# Side-chain changes in a nanobody designed against a fungal RNA polymerase subunit

The site on this target, a DNA-directed RNA polymerase subunit from Dothideomycetes, posed a mixed chemical problem. Its strands displayed leucine and phenylalanine side chains among charged residues, so a binder had to cover a nonpolar patch while accommodating groups that need water or a polar partner. All structures and effects on binding came from computational prediction, not measurement.

Target sequence: MFFLKELEKTIQLHPSYFGPLIRSHIHRELLQKEEGSSTGKYTIVCILDAFDISDGKVLPGSGHAEYIVHYKAIVWRPYKGEVMDGVVTSVLRTGFFVDCGSLQAFVGRNVRMPCASCRYPSTNTTQMIPSDITFDANATPPQWTDNGEQVIEKGTNIRIKIKGLRSEVDKMFAVGTMKEDYLGPLPQ

Starting nanobody: QVQLQESGGGSVQPGGSLTLSCAASGYTFSDYTMGWFRQAPGKENEGVAAISSSGDTTTYADSVKGRFTISRDNAKDTVYLRMNSLKPEDTAIYYCASSESPFFFIDAFEYWGQGTQVTVSS

Folding the sequences together gives this model.
Amino acid sequence: MFFLKELEKTIQLHPSYFGPLIRSHIHRELLQKEEGSSTGKYTIVCILDAFDISDGKVLPGSGHAEYIVHYKAIVWRPYKGEVMDGVVTSVLRTGFFVDCGSLQAFVGRNVRMPCASCRYPSTNTTQMIPSDITFDANATPPQWTDNGEQVIEKGTNIRIKIKGLRSEVDKMFAVGTMKEDYLGPLPQ
Amino acid sequence: QVQLQESGGGSVQPGGSLTLSCAASGYTFSDYTMGWFRQAPGKENEGVAAISSSGDTTTYADSVKGRFTISRDNAKDTVYLRMNSLKPEDTAIYYCASSESPFFFIDAFEYWGQGTQVTVSS
């Protein structure tokens, strides 16, 4: 889902950029750092407008100028129930990862439900892979398969449905499922 | 069978330091990404730090960057978490875990220790 969001970023510029073109340099730096990035909650697709730029503050020690930039951007965030296509990147005995472009998704055998009172591993799990599809560690490369028409290995094109989003340490992850009709490996 | 055993937990005053260790056995440790996770009372589990199989790449939660250091010794099949400048909010059960995946994503970790308690209070 795409939507408009007002965001804030602190930008630092080297003194060599000081001058009448400072706004152009701030805008370029903002684009380089923010456009295409993920924050764990959404992806910044397109920066539209920097509508408020603070006065520059010269930082002690480095001499760089610091600016607080308020800008508008089009952002993208998947929501529960969204169907996405992607490429399988990692195949594990716990499940597999799917690269959906701006989003990494995990489709797991036993995906844990939140449990604030539980020690790990949690016993409250949900299966996102059909029970007739099993992990074959001895395949080259490793794969999940029903020993028939469906093979899931690194490079497989696959259709999944988003069941939830997770904000993990360094990026946004989703939990996906293939347990519904019309989901799973795509022809090709 | 694969076993992960944490040690080094305990009680410490704010500003103190602890080093956690996790000894692994029953698999080829050097092929695995190692991670530390923690769960505070009444909170969901969260990733703290991860280190690649070679040790060349480390990842930290923003809340611990600059205070915690993850390291590993592949000759001893052990991963470490050095925790400095500890705060009361670092109080949690700390779990060691391993995964074949390079991603620091909790559901991709297949092997888990039983946890060690860290308590930071005056």

Residues are numbered sequentially along each chain, not by an antibody convention. The binder initially met the target mainly through its third complementarity-determining loop, CDR3. Each mutant was made from the best design so far, called the parent sequence, and compared with it.

## 1. Glu110→Tyr

Glu110→Tyr in the binder's CDR3 was expected to lower affinity sharply. The glutamate had formed a salt bridge with target Arg93, whereas the mutant could not be placed reliably on the target. A neutral ring cannot replace that charge pairing, which probably contributed to the loss.

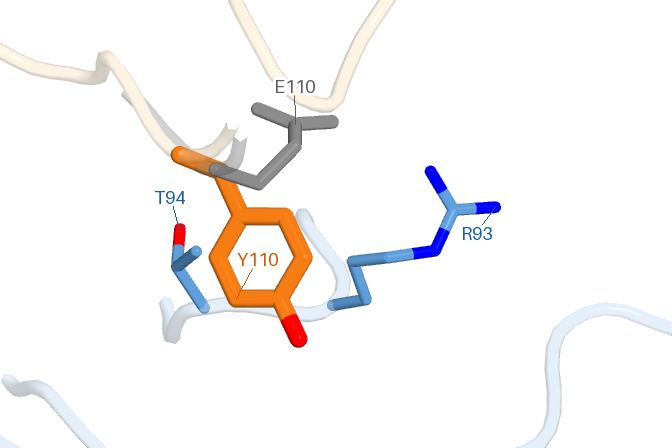
Glu110→Tyr overlaid on the parent pose near target Arg93 and Thr94, with the old side chain gray, the new one orange and target residues blue. Each close-up shows one of several predicted models, with close polar atoms joined by dashes; the text goes by what most predictions agree on, which may be fewer bonds.

## 2. Ser101→Phe

The predicted effect of Ser101→Phe on binding was strongly negative. This CDR3 serine had rested against target Leu92, and no dependable binding arrangement emerged with phenylalanine. Although leucine is a suitable partner for a ring, space may have been limited.

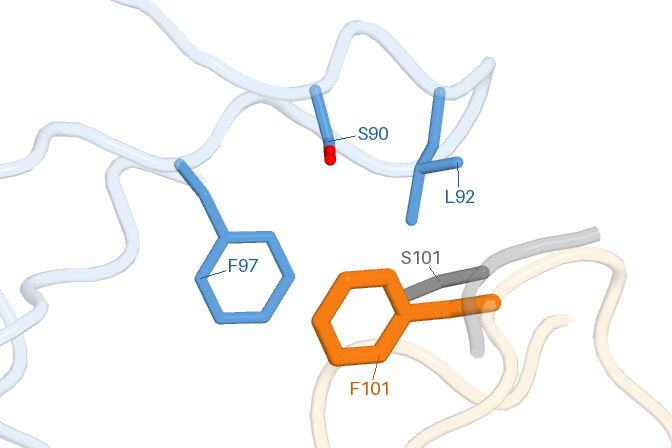
Ser101→Phe beside target Ser90, Leu92 and Phe97.

## 3. Ala108→Glu

Modelling of Ala108→Glu indicated severely impaired binding. The CDR3 alanine had nestled against target Phe97 and Phe106, but the mutant's placement was uncertain. A larger, charged group would plausibly crowd these rings and be costly to remove from water.

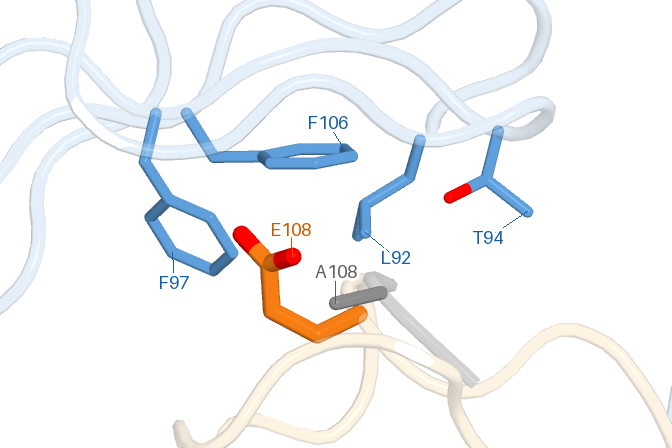
Ala108→Glu overlaid on the parent pose near target Phe97 and Phe106.

## 4. Ala108→Met

Within the binder, Ala108→Met greatly decreased computed affinity. Methionine offered nonpolar character to the same target phenylalanines, yet gave no convincing complex. Together with the glutamate result, this suggested a limit on size regardless of charge.

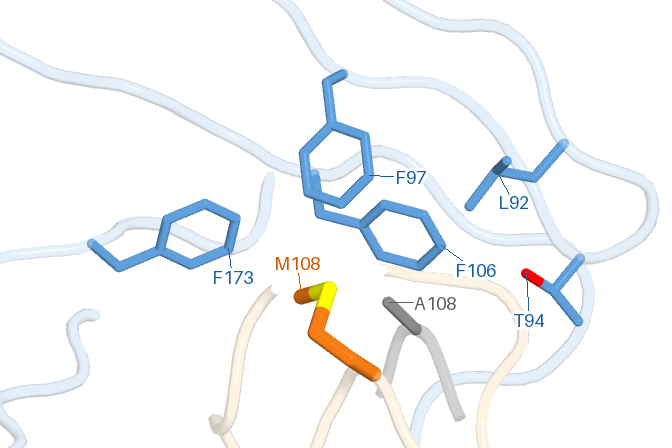
Ala108→Met among target Leu92, Phe97, Phe106 and Phe173.

## 5. Tyr111→Phe

Incorporating Tyr111→Phe was predicted to leave affinity about the same, and the parent sequence was kept. Either ring at this CDR3 position only grazed target Arg93, so the hydroxyl appeared dispensable. Binder Ile106 gained contact with target Glu168, and binder Ala108 a backbone hydrogen bond to target Thr94, without evident benefit.

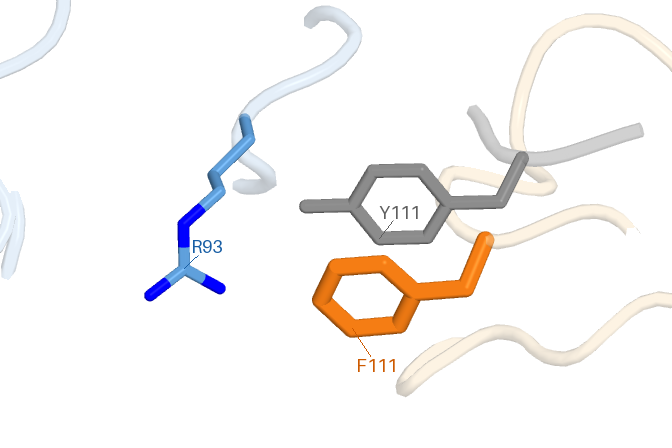
Tyr111→Phe next to target Arg93.

## 6. Ser101→Tyr

Ser101→Tyr made the nanobody bind worse in the prediction. Tyrosine kept the contact with target Leu92 and reached Phe97, while binder Glu110 gained contact with target Thr94. However, binder Phe103 lost target Phe97, and binder Asp107 lost target Val111. As with phenylalanine, the added bulk may have disturbed the loop's fit.

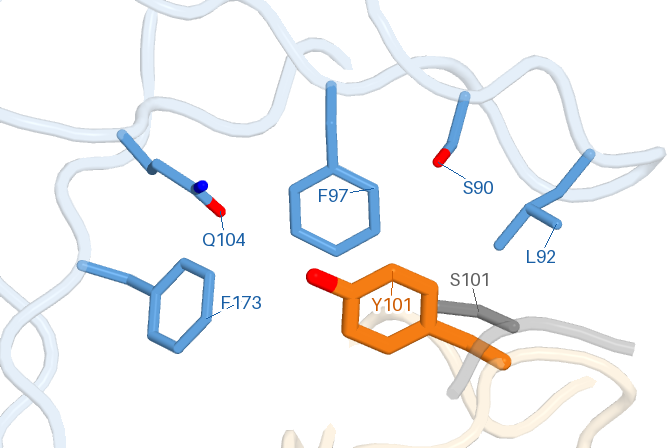
Ser101→Tyr with target Leu92, Phe97 and their neighbours.

## 7. Ser99→Phe

Ser99→Phe in CDR3 was expected to lower affinity substantially. The serine had only brushed target Leu92, and the mutant had no reliable placement. So marginal a contact did not explain a loss this large.

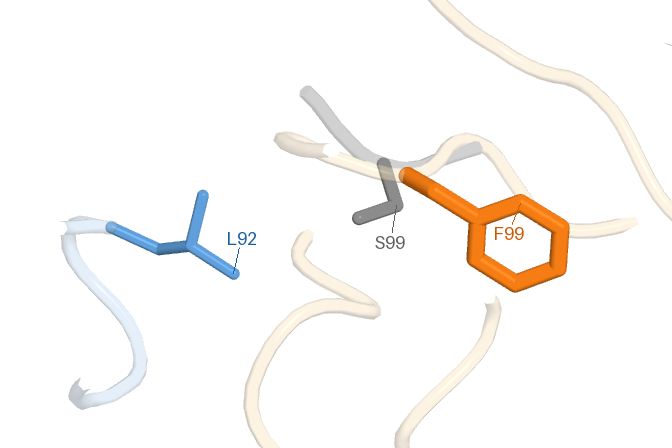
Ser99→Phe overlaid on the parent pose beside target Leu92.

## 8. Phe103→Pro

The computed effect of Phe103→Pro on binding was strongly negative. This CDR3 phenylalanine had lain against target Phe97, Gln104 and Phe173, while the proline complex was poorly defined. Proline shortens the side chain's reach and restricts the backbone, and either could have been responsible.

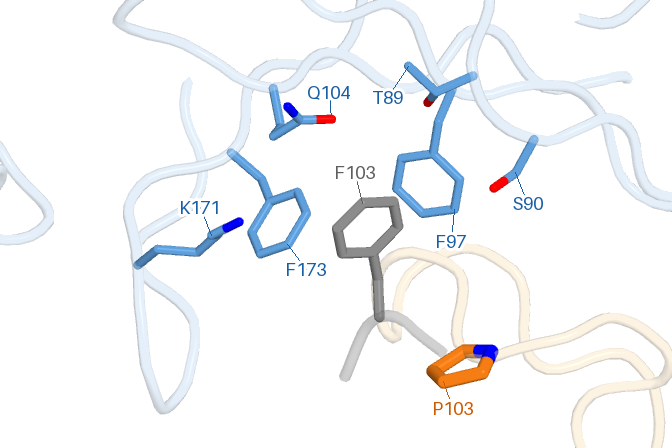
Phe103→Pro overlaid on the parent pose near target Phe97, Gln104 and Phe173.

## 9. Phe103→Gln

Modelling of Phe103→Gln indicated improved binding, and this mutant became the parent sequence. Glutamine gave up the contact with target Gln104 but still touched Phe97 and Phe173, and it formed a hydrogen bond to target Lys171. Binder Ala108 also gained a backbone hydrogen bond to target Thr94. Unlike proline, a flexible chain with a polar tip apparently suited this boundary between aromatic and charged residues.

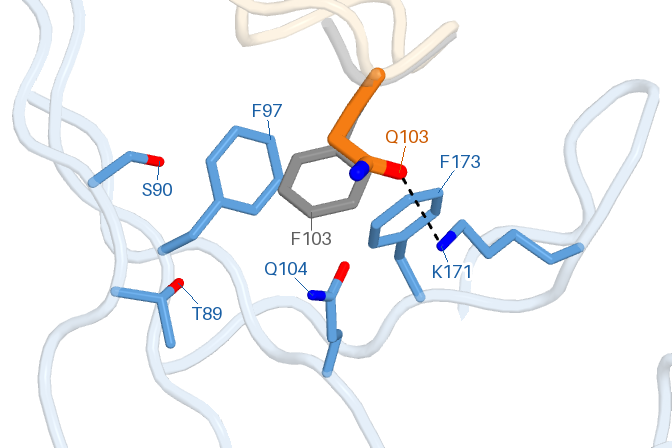
Phe103→Gln among target Phe97, Gln104, Lys171 and Phe173.

## 10. Tyr111→Gly

Within the new parent sequence, Tyr111→Gly decreased predicted affinity. The glancing contact with target Arg93 gave way to no persistent contact at all. Since phenylalanine had been tolerated, the ring may have supported the shape of CDR3, which glycine would loosen.

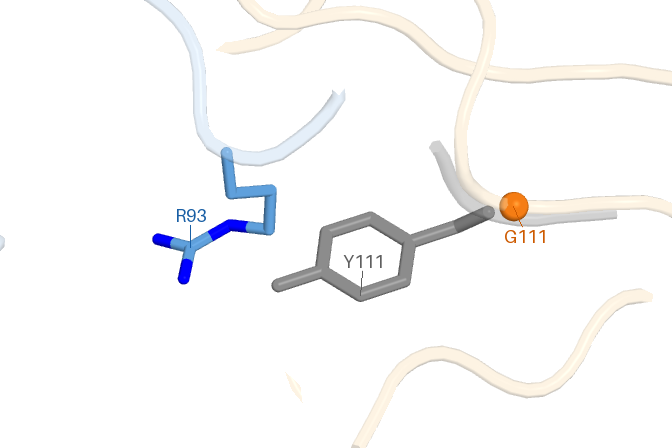
Tyr111→Gly next to target Arg93.

## 11. Phe104→Glu

Incorporating Phe104→Glu was predicted to reduce affinity greatly. This CDR3 ring had leaned on Val169 in a target loop, and the mutant could not be positioned with confidence. Exchanging it for a carboxylate probably removed useful hydrophobic contact.

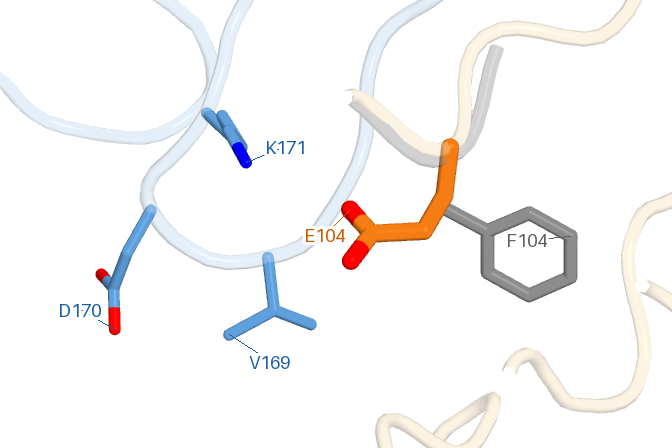
Phe104→Glu beside target Val169, Asp170 and Lys171.

## 12. Ile106→Leu

Ile106→Leu made little difference to modelled binding and was not carried forward. The CDR3 isoleucine had touched target Tyr120, whereas leucine touched target Arg112. One packing contact seemed to compensate for the other between these equally sized side chains.

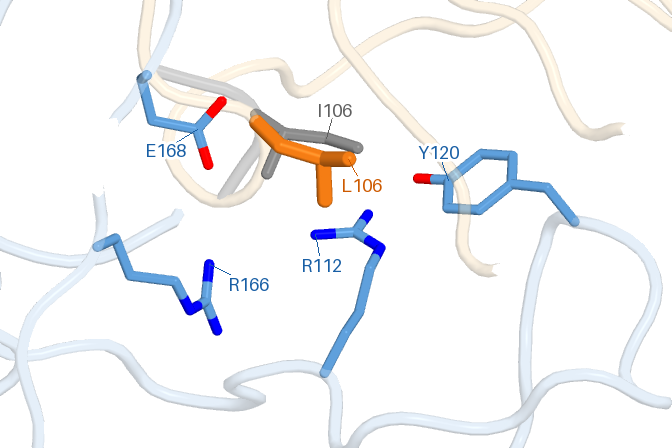
Ile106→Leu with target Arg112, Tyr120, Arg166 and Glu168.

## 13. Ala108→Gln

Ala108→Gln in the binder was expected to lower affinity sharply. Alanine had combined contact with target Phe97 and Phe106 with a backbone hydrogen bond to Thr94, but glutamine yielded no trustworthy arrangement. Excess size was again the simplest interpretation.

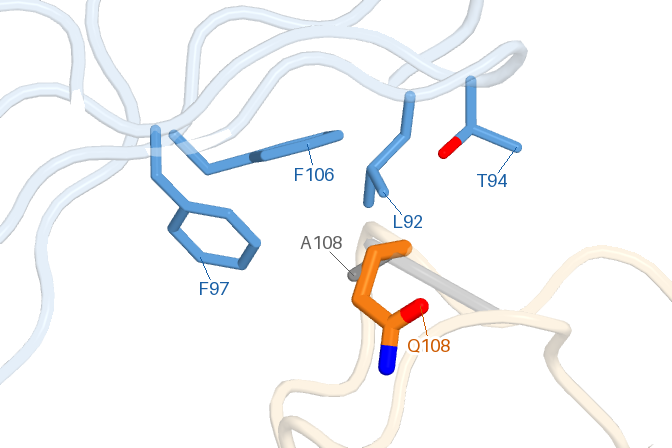
Ala108→Gln near target Thr94, Phe97 and Phe106.

## 14. Phe104→Asp

The predicted effect of Phe104→Asp on binding was strongly negative. With the ring that met target Val169 removed, the binder's position became uncertain. Both acids thus fared poorly, perhaps through lost nonpolar contact and repulsion from nearby target Asp170.

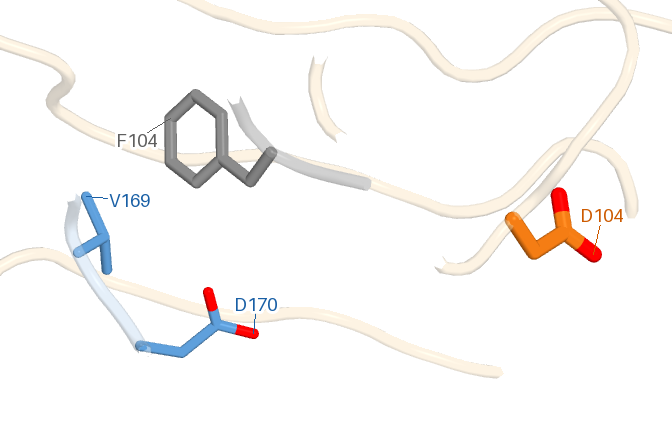
Phe104→Asp overlaid on the parent pose beside target Val169 and Asp170.

## 15. Ala108→Ile

Modelling of Ala108→Ile indicated impaired binding. Isoleucine still contacted target Phe97 and Phe106 but lost the backbone hydrogen bond to Thr94. Binder Ser101 left target Leu92, and hydrogen bonds from binder Gln103 to target Lys171 and from binder Asp107 to the target Arg112 backbone disappeared. Extra bulk probably displaced the loop, outweighing a new contact between binder Glu44 and target Ala116.

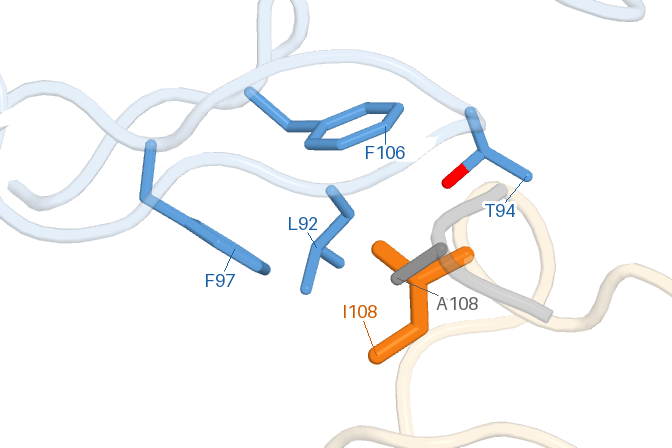
Ala108→Ile near target Leu92, Thr94, Phe97 and Phe106.

## 16. Asp107→Gly

Within CDR3, Asp107→Gly increased predicted affinity and was retained. Aspartate had touched target Phe106 and Val111, hydrogen-bonded to the Arg112 backbone and formed a salt bridge with Arg166. Glycine instead made a backbone hydrogen bond to target Thr94, and the binder shifted.

Binder framework residues Asn45 and Gly47 gained backbone hydrogen bonds to target Arg166 and Glu168, respectively. Binder Gln103 gained a hydrogen bond to target Gln104 but left Phe173, binder Phe105 left target Glu168, and binder Ala108 lost its bond to target Thr94. Glycine's small size and flexibility may have allowed a fit worth more than the salt bridge.

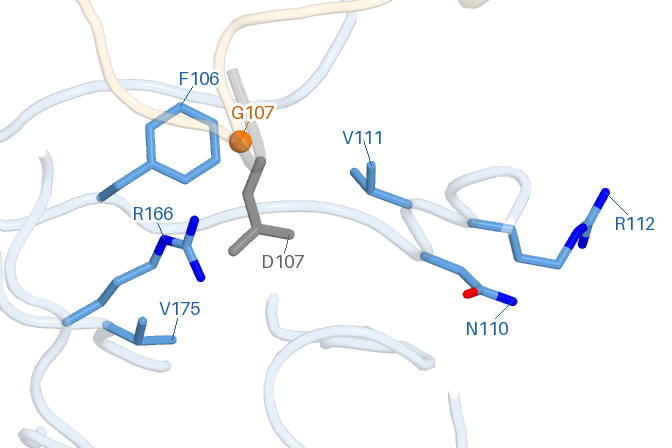
Asp107→Gly with target Phe106, Val111, Arg112 and Arg166.

## The resulting design and the site's preferences

The best design carried Phe103→Gln/Asp107→Gly. It was predicted to bind far better than the starting nanobody, although confidence in its modelled interface was only moderate.

Final sequence: QVQLQESGGGSVQPGGSLTLSCAASGYTFSDYTMGWFRQAPGKENEGVAAISSSGDTTTYADSVKGRFTISRDNAKDTVYLRMNSLKPEDTAIYYCASSESPQFFIGAFEYWGQGTQVTVSS

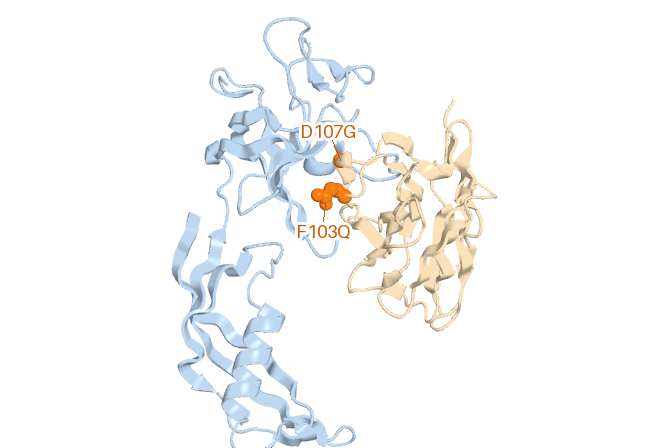
The whole final complex, with the target pale blue, the binder pale orange and the changes Phe103→Gln/Asp107→Gly as orange spheres.

The predictions favored a nonpolar core in CDR3. Binder Phe105, which was never varied, lay against target Phe97, Phe106, Arg166 and Phe173, while binder Phe104 covered target Val169. Small side chains were preferred at binder positions 101 and 108, against target Leu92 and Phe97. Around this core, the favored binder residues were glutamine at 103, glycine at 107, an aromatic ring at 111, and glutamate at 110, which joined binder Glu100 in pairing with target Arg93. Isoleucine and leucine served similarly at 106 before the shift. The framework added backbone hydrogen bonds and contacts from its Tyr95 and Trp112 to target Pro114, though mutations did not test these.

The predictions argued against enlarging binder Ala108, placing rings at 99, 101 or 110, and introducing proline at 103, acids at 104 or glycine at 111.